Researcher: A lone valine sits among the arginines of one helix in the target, a pyridoxamine 5'-phosphate oxidase family protein from Yinghuangia sp. ASG 101.

The target sequence is: MACDGSPVRLPRLMEASDTEAWRLLDRTEYGHAVVTLHGFPAVRPAGHLLDHDSLVVRTALPPDLLTTAGDRPSPLAYHVHEIDPTSGNGWEVTVLGLAEPIADPRAEARYRVSLPGWTHGHYDTVLRLHPHTVTGFRLGHPLSLVPDACPVGVR

The starting 69-residue minibinder is: SSALEKELGGDPEEVFNEVIGDIRKIKDPEKKRRYIRYPQRRARNLLARDPNNPAVQKALRQLNALARQ

Backbone model:
């Protein structure tokens, strides 16, 4: 088929600024927490809200995951996305950092009223995620690109 | 302490008053509406299990009023 009849190109991952990534997180209510459980990745739905420079996350994980050997906070990734499965357009944000329990019981009680939650057995944990890295992507086509006459595979 | 106080991790009146106070400070109307949604549903669910709880009744009235603004 001629270049003019070529299929639509796949959408690209286009880096978003940290400011845009935080704005996208602030406009959403839930995502997924990723932890290591028994040596393997585990993914759980979670509710979130922003508190200054950190995320408060509510998820169905054992609370003892927040303590590690040597009394260090636990690594955690938090992921949010909105992707239209038809077009592939959308965005995603990933926050990598260290998670710790909420120290103040009054604050924990407020978060349990403020955030959606899911249970797994007896687990329903509220944690604070301290970001090390925030990575955001827009999914789609750059506005500055002129549509190619030929598909990328010609090159 | 009551079953509800244990579930919430505190006195229901104090917990809801603090949450509602925080919601009132939100200036962006769209963000405020999002932050009302879950506490409002939570209060409704709690009243379904404990219909005569005055603190939760009050909290639900306040959250419903905020949602109408």
């Amino acid at each position: 088929m001629a270049c003019d009849g070529s299929p639509v190109r796949l959408p690209r991952l286009m880096e978003a600024s940290d400011t845009e990534a935080w704005r996208l997180l602030d406009r959403t209510e839930y995502g997924h927490a990723v932890v290591t459980l028994h040596g393997f990745p585990a993914v759980r739905p979670a509710g979130h809200l922003l508190d200054h420079d950190s995320l408060v996350v509510r998820t169905a994980l054992p609370p003892d995951l927040l303590t590690t050997a040597g009394d260090r906070p636990s690594p955690l990734a938090y992921h949010v996305h909105e992707i239209d499965p038809t077009s592939g357009n959308g965005w995603e944000v990933t926050v990598l950092g260290l998670a710790e329990p909420i120290a103040d019981p009054r604050a924990e009680a407020r978060y349990r009223v403020s955030l959606p939650g899911w249970t797994h057995g007896h687990y329903d944990t509220v944690l604070r995620l301290h970001p090390h890295t925030v990575t955001g992507f827009r999914l789609g086509h750059p506005l500055s690109l002129v549509p190619d006459a030929c598909p990328v595979g010609v090159r | 302490s009551s079953a509800l106080e244990k579930e919430l991790g505190g006195d229901p009146e104090e917990v809801f008053n603090e949450v509602i106070g925080d919601i009132r400070k939100i200036k962006d109307p769209e963000k405020k509406r999002r932050y009302i949604r879950y506490p409002q549903r939570r209060a409704r669910n709690l009243l379904a299990r404990d219909p005569n709880n005055p603190a939760v009744q009050k909290a639900l009235r306040q959250l419903n009023a905020l949602a109408r603004q």

How does the binder meet that valine?

Modeller: Its second and third helices surround it, at target Val113, and the third extends toward target Asp26 and Glu29. All structures and binding outcomes here are computed predictions, not measurements.

Researcher: Binder Arg37 forms a salt bridge with target Glu29. What does p.Arg37Met do?

Modeller: It is predicted to be deleterious, and no reliable pose emerges. Methionine cannot pair with the carboxylate, which probably matters in this design. The starting sequence stays.

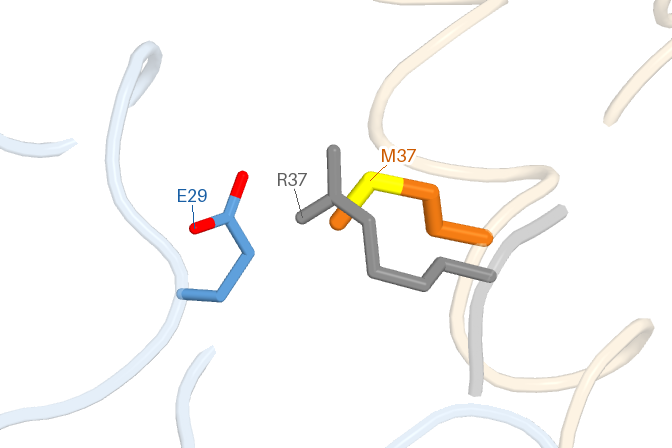
p.Arg37Met near target Glu29, with the old side chain gray, the new one orange and target residues blue. Only one of the repeated predictions is pictured each time, with dashes for its possible hydrogen bonds; the description keeps to bonds found in a majority of the models.

Researcher: And p.Arg34Asp? Binder Arg34 hydrogen-bonds to the backbone of target Asp26 and lies against Arg27 and Glu29.

Modeller: The prediction is strongly deleterious, again with an uncertain pose. An acid placed near two target acids is plausibly repelled.

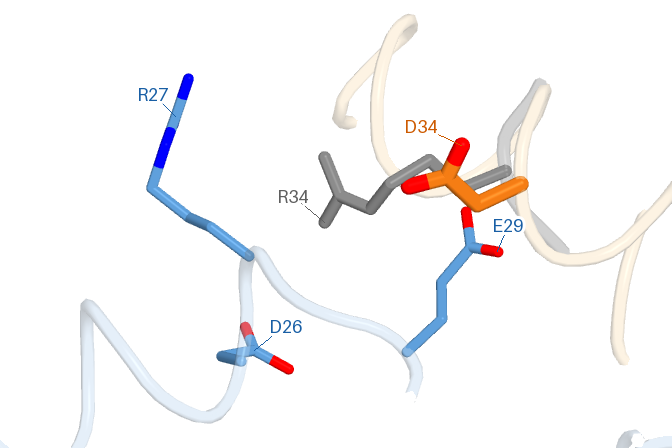
p.Arg34Asp, overlaid on the earlier pose, with target Asp26, Arg27 and Glu29.

Researcher: Next is p.Tyr38Arg, replacing a ring that rests on target Val113 through Pro116.

Modeller: This is predicted to be beneficial and becomes the best design so far. Arg38 hydrogen-bonds to the backbones of target Thr28, His48 and Ser114, and touches Glu29 and Leu49. Its branched tip seems well suited to bridging backbone carbonyls. Binder Arg41 takes over the Glu29 salt bridge from Arg37, while Arg34 and Tyr35 gain polar contacts with target Asp26.

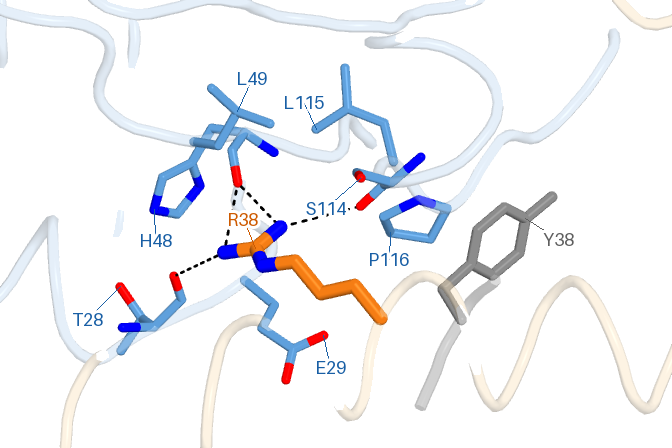
p.Tyr38Arg with target Thr28, Glu29, His48, Leu49 and Ser114.

Researcher: What about p.Glu5His, p.Glu14Gln and p.Val15Thr together? Binder Glu5 has no lasting contact, Glu14 now only grazes target Arg106, and Val15 touches Ala109 and Val113.

Modeller: The set is predicted to be beneficial, and all three carry forward. His5 makes no steady contact either, Gln14 leans on target Arg106, and Thr15 hydrogen-bonds to that arginine while touching Ala109 and Arg110. The hydroxyl may help, but no single mutation can take the credit.

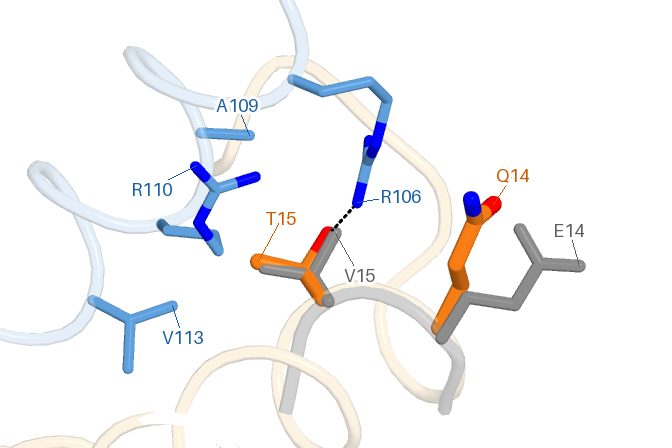
p.Val15Thr and p.Glu14Gln with target Arg106, Ala109, Arg110 and Val113.

Researcher: Binder Glu18 pairs with both Arg106 and Arg110 of the target. How does p.Glu18Ile fare?

Modeller: It is predicted to be strongly deleterious. Isoleucine still touches Arg110, but both salt bridges vanish, and binder Gln14 and Thr15 lose Arg106. Nonpolar contact apparently cannot replace the charge.

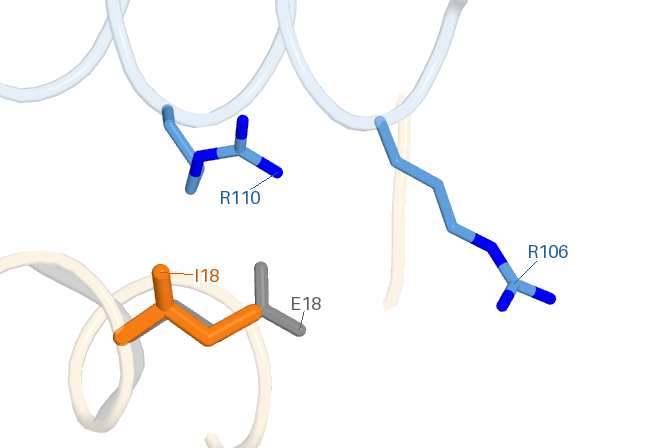
p.Glu18Ile with target Arg106 and Arg110.

Researcher: Consider p.Lys31Phe, p.Arg38Tyr and p.Arg42Lys. Binder Lys31 pairs with target Asp26, and Arg38 has its backbone bonds. Arg42 bonds to the backbones of target Arg112 and Leu115, touches Val113 and sits near Arg58.

Modeller: Together they are predicted to be strongly deleterious, with no trustworthy placement of the binder. Undoing the earlier gain at position 38 is a likely contributor, though the effects cannot be separated.

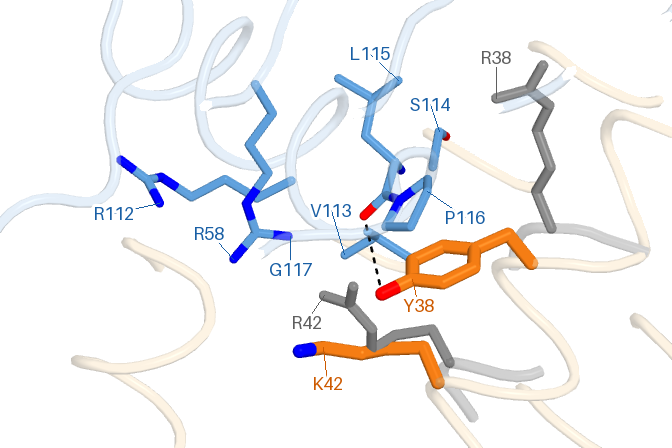
p.Arg38Tyr and p.Arg42Lys with target Arg58 and Arg112 through Gly117.

Researcher: What happens with p.Glu18Gln, at the glutamate bridging the two target arginines?

Modeller: A strongly deleterious effect is predicted. Glutamine keeps the contact with target Arg110 but forms neither salt bridge, and binder Gln14 and Thr15 again let go of Arg106. Since the shape is nearly unchanged, this points to the negative charge itself.

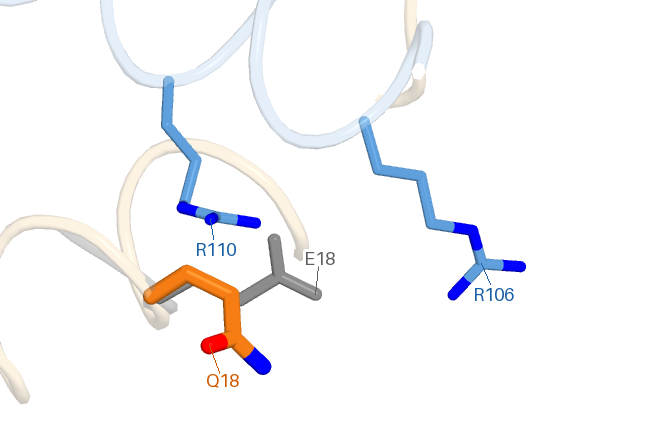
p.Glu18Gln with target Arg106 and Arg110.

Researcher: Binder Arg42 bonds to the target backbone but lies near the like charge of Arg58. What about p.Arg42Leu?

Modeller: That is predicted to be deleterious. Leucine touches target Val113 but makes no hydrogen bonds. Binder Thr15, Asp22 and Tyr35 also lose polar contacts with target Arg106, Arg110 and Asp26, respectively. Any relief from repulsion seems outweighed by the lost bonds.

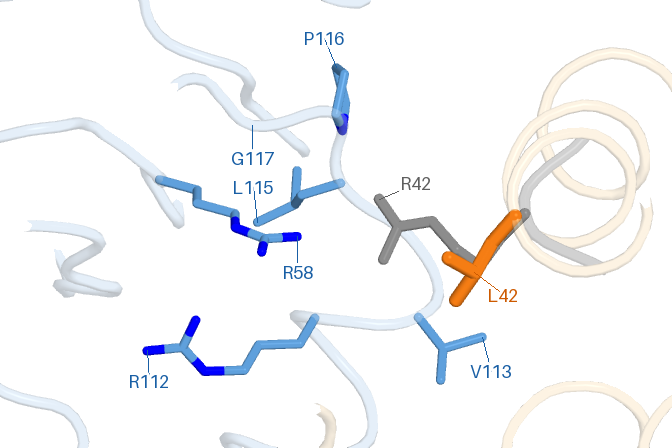
p.Arg42Leu with target Arg58, Arg112, Val113 and Leu115.

Researcher: Take p.Thr15Phe, p.Lys31Ala and p.Arg38Tyr. The old residues bond to target Arg106, Asp26 and the backbone around His48, respectively.

Modeller: The combination is predicted to be strongly deleterious, and its pose is unresolved. Polar links are removed across the interface, and phenylalanine may crowd the target helix, but the blame cannot be assigned to one mutation.

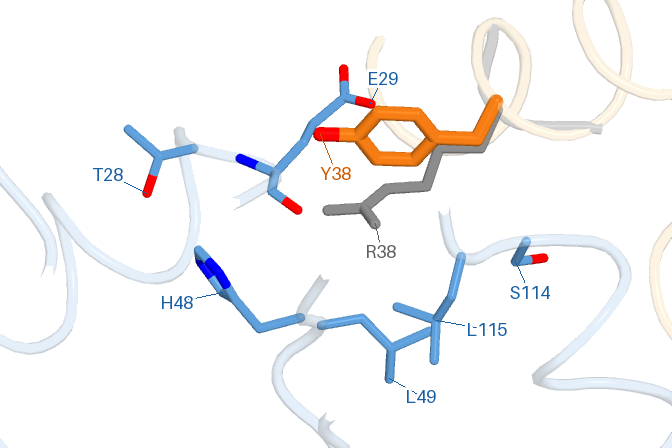
p.Arg38Tyr, overlaid on the earlier pose, with target Thr28, Glu29, His48, Leu49 and Ser114.

Researcher: Binder Arg34 now pairs with target Asp26 and rests against the similarly charged Arg27. What does p.Arg34Ser do?

Modeller: It too is predicted to be strongly deleterious. Serine scarcely reaches Asp26, and binder Arg38 loses its bond to target Ser114. Taken with the aspartate result, this suggests the position needs length and positive charge.

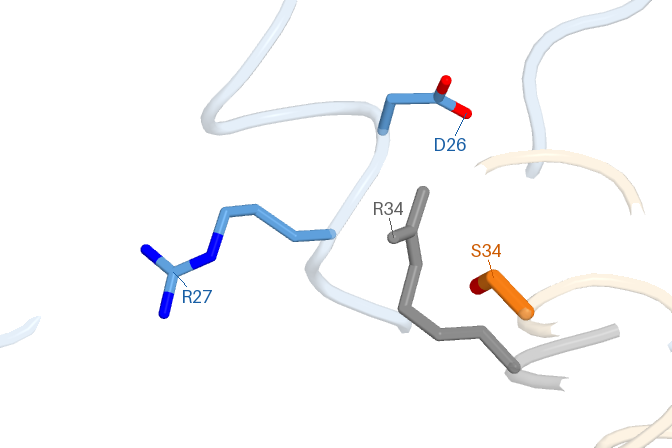
p.Arg34Ser with target Asp26 and Arg27.

Researcher: Now p.Gln14Glu, p.Glu18Asn and p.Arg42Leu. Binder Gln14 touches target Arg106, Glu18 bridges Arg106 and Arg110, and Arg42 bonds to the backbone flanking Val113.

Modeller: The predicted effect is strongly deleterious. Glu14 gains a salt bridge with target Arg106, but Asn18 merely touches Arg110 and Leu42 only Val113. The new pair evidently does not offset the losses, consistent with earlier trials at positions 18 and 42.

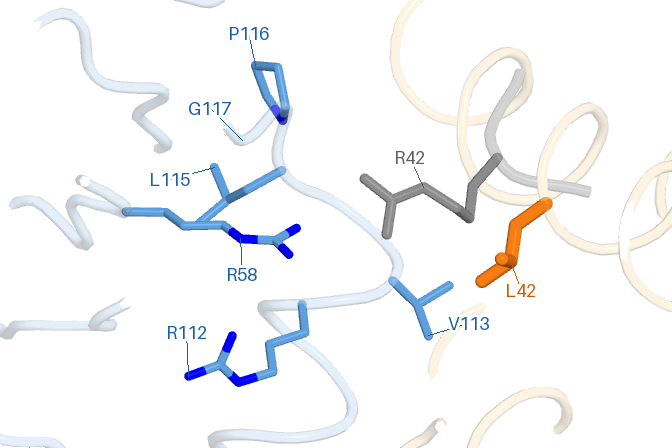
p.Arg42Leu with target Arg58, Arg112, Val113 and Leu115.

Researcher: And p.Arg38Pro, where the arginine links the backbones of target Thr28, His48 and Ser114?

Modeller: Proline is predicted to be strongly deleterious. It touches only target Leu49, and the binder shifts, losing the salt bridge from Lys31 to target Asp26. Proline cannot donate hydrogen bonds and may also distort the third helix.

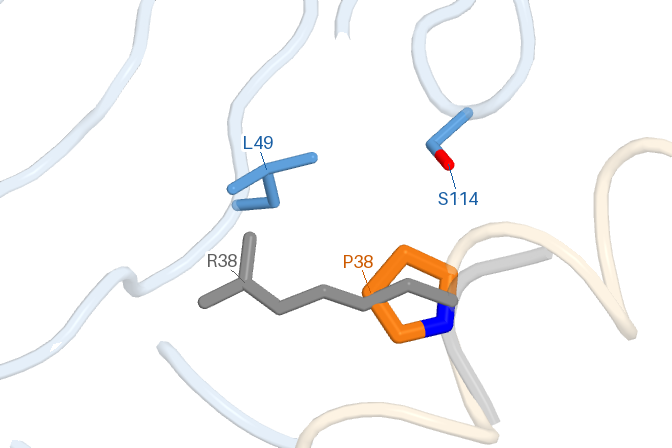
p.Arg38Pro, with the old binder overlaid on the new pose, near target Leu49 and Ser114.

Researcher: What about p.Arg42Ser, replacing the arginine that bonds to the backbones of target Arg112 and Leu115 near Arg58?

Modeller: This one is predicted to be beneficial, giving a new best design so far. Ser42 touches target Val113 and hydrogen-bonds to its backbone. Binder Thr15 settles onto Val113, although it and Gln14 release Arg106. Serine probably avoids the repulsion while keeping a backbone bond, which leucine cannot do.

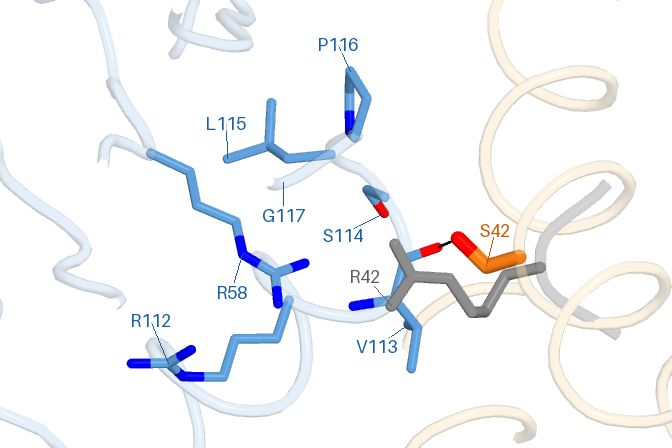
p.Arg42Ser with target Arg58, Arg112, Val113 and Leu115.

Researcher: Binder Arg38 now bonds to the backbones of target Thr28 and His48. How does p.Arg38Lys compare?

Modeller: It is predicted to be strongly deleterious. Lysine touches target Glu29 and Ser114 but makes neither backbone bond. The charge is retained, so arginine's broad, branched tip appears to be what counts.

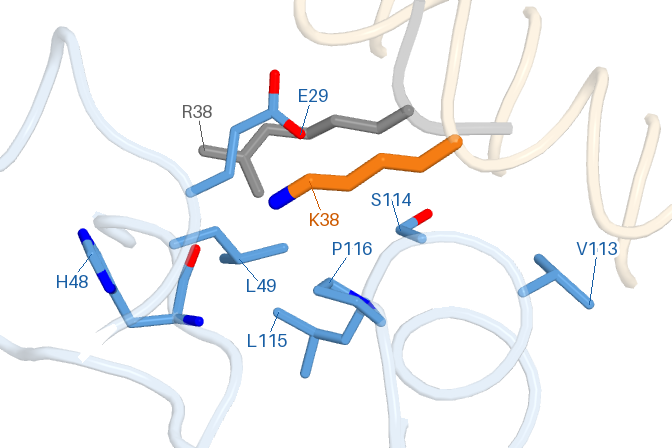
p.Arg38Lys with target Glu29, His48, Leu49 and Ser114.

Researcher: Binder Gln14 now only brushes target Arg106. What does p.Gln14Gly do?

Modeller: The mutation is predicted to be neutral, so Gln14 stays. Glycine has no persistent target contact, and binder Leu8 and Arg38 slip off target Val113 and Leu49, respectively. This side chain seems to contribute little here.

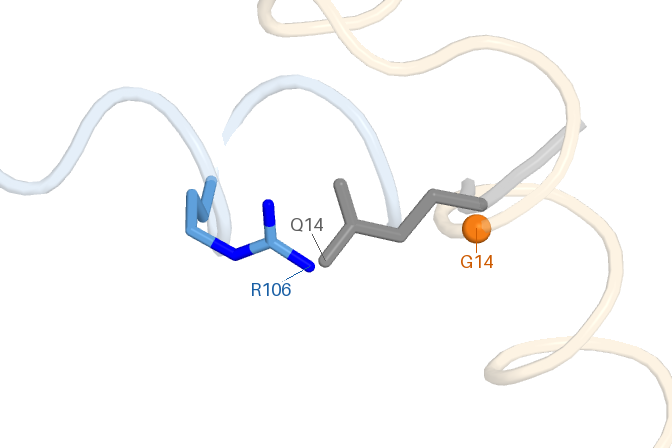
p.Gln14Gly with target Arg106.

Researcher: What of p.Glu30Asp, p.Arg33Lys and p.Arg38Ser? Binder Glu30 pairs with target Arg27, Arg33 has no regular partner, and Arg38 bonds to the Thr28 and His48 backbones.

Modeller: They are predicted to be deleterious together. Neither Asp30 nor Lys33 holds a target contact, and Ser38 only touches target Ser114 and Leu115. Binder Arg37 regains target Glu29, but Arg34 and Tyr35 lose their salt bridge and hydrogen bond to Asp26. Shorter reach at positions 30 and 38 may explain it, though neither is isolated.

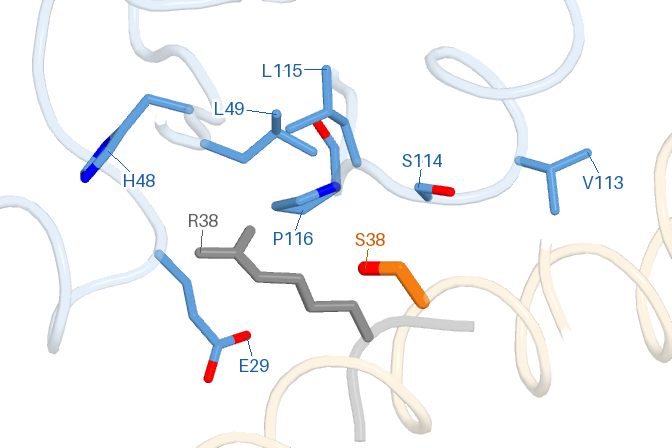
p.Arg38Ser with target Glu29, His48, Leu49, Ser114 and Leu115.

Researcher: Which design is best overall?

Modeller: The one carrying p.Glu5His, p.Glu14Gln, p.Val15Thr, p.Tyr38Arg and p.Arg42Ser. It is predicted to be far better than the start, with a confidently modelled interface.

Its sequence is: SSALHKELGGDPEQTFNEVIGDIRKIKDPEKKRRYIRRPQRSARNLLARDPNNPAVQKALRQLNALARQ

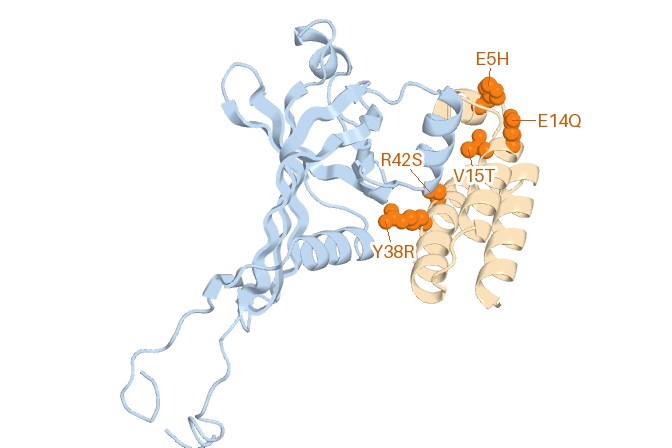
The final complex, with the target pale blue, the binder pale orange and the changed side chains as orange spheres.

Researcher: So what does this target want from a binder?

Modeller: The predictions favor a nonpolar center ringed by well-placed polar groups. Binder Leu8, Thr15, Phe16 and Val19 enclose target Val113, and a small hydrogen-bond donor, Ser42, reaches its backbone. Binder position 18 needs an acid for target Arg106 and Arg110, supported by Asp22. Position 38 favors arginine for the backbones of target Thr28 and His48, and position 34 favors arginine for Asp26. Binder Lys31, Tyr35, Glu30 and Arg41 add polar links to target Asp26, Arg27 and Glu29, while position 14 looks tolerant.

The predictions argue against neutral residues at 18, short or acidic ones at 34, and leucine at 42. At 38, they disfavor proline and even a swap as conservative as lysine.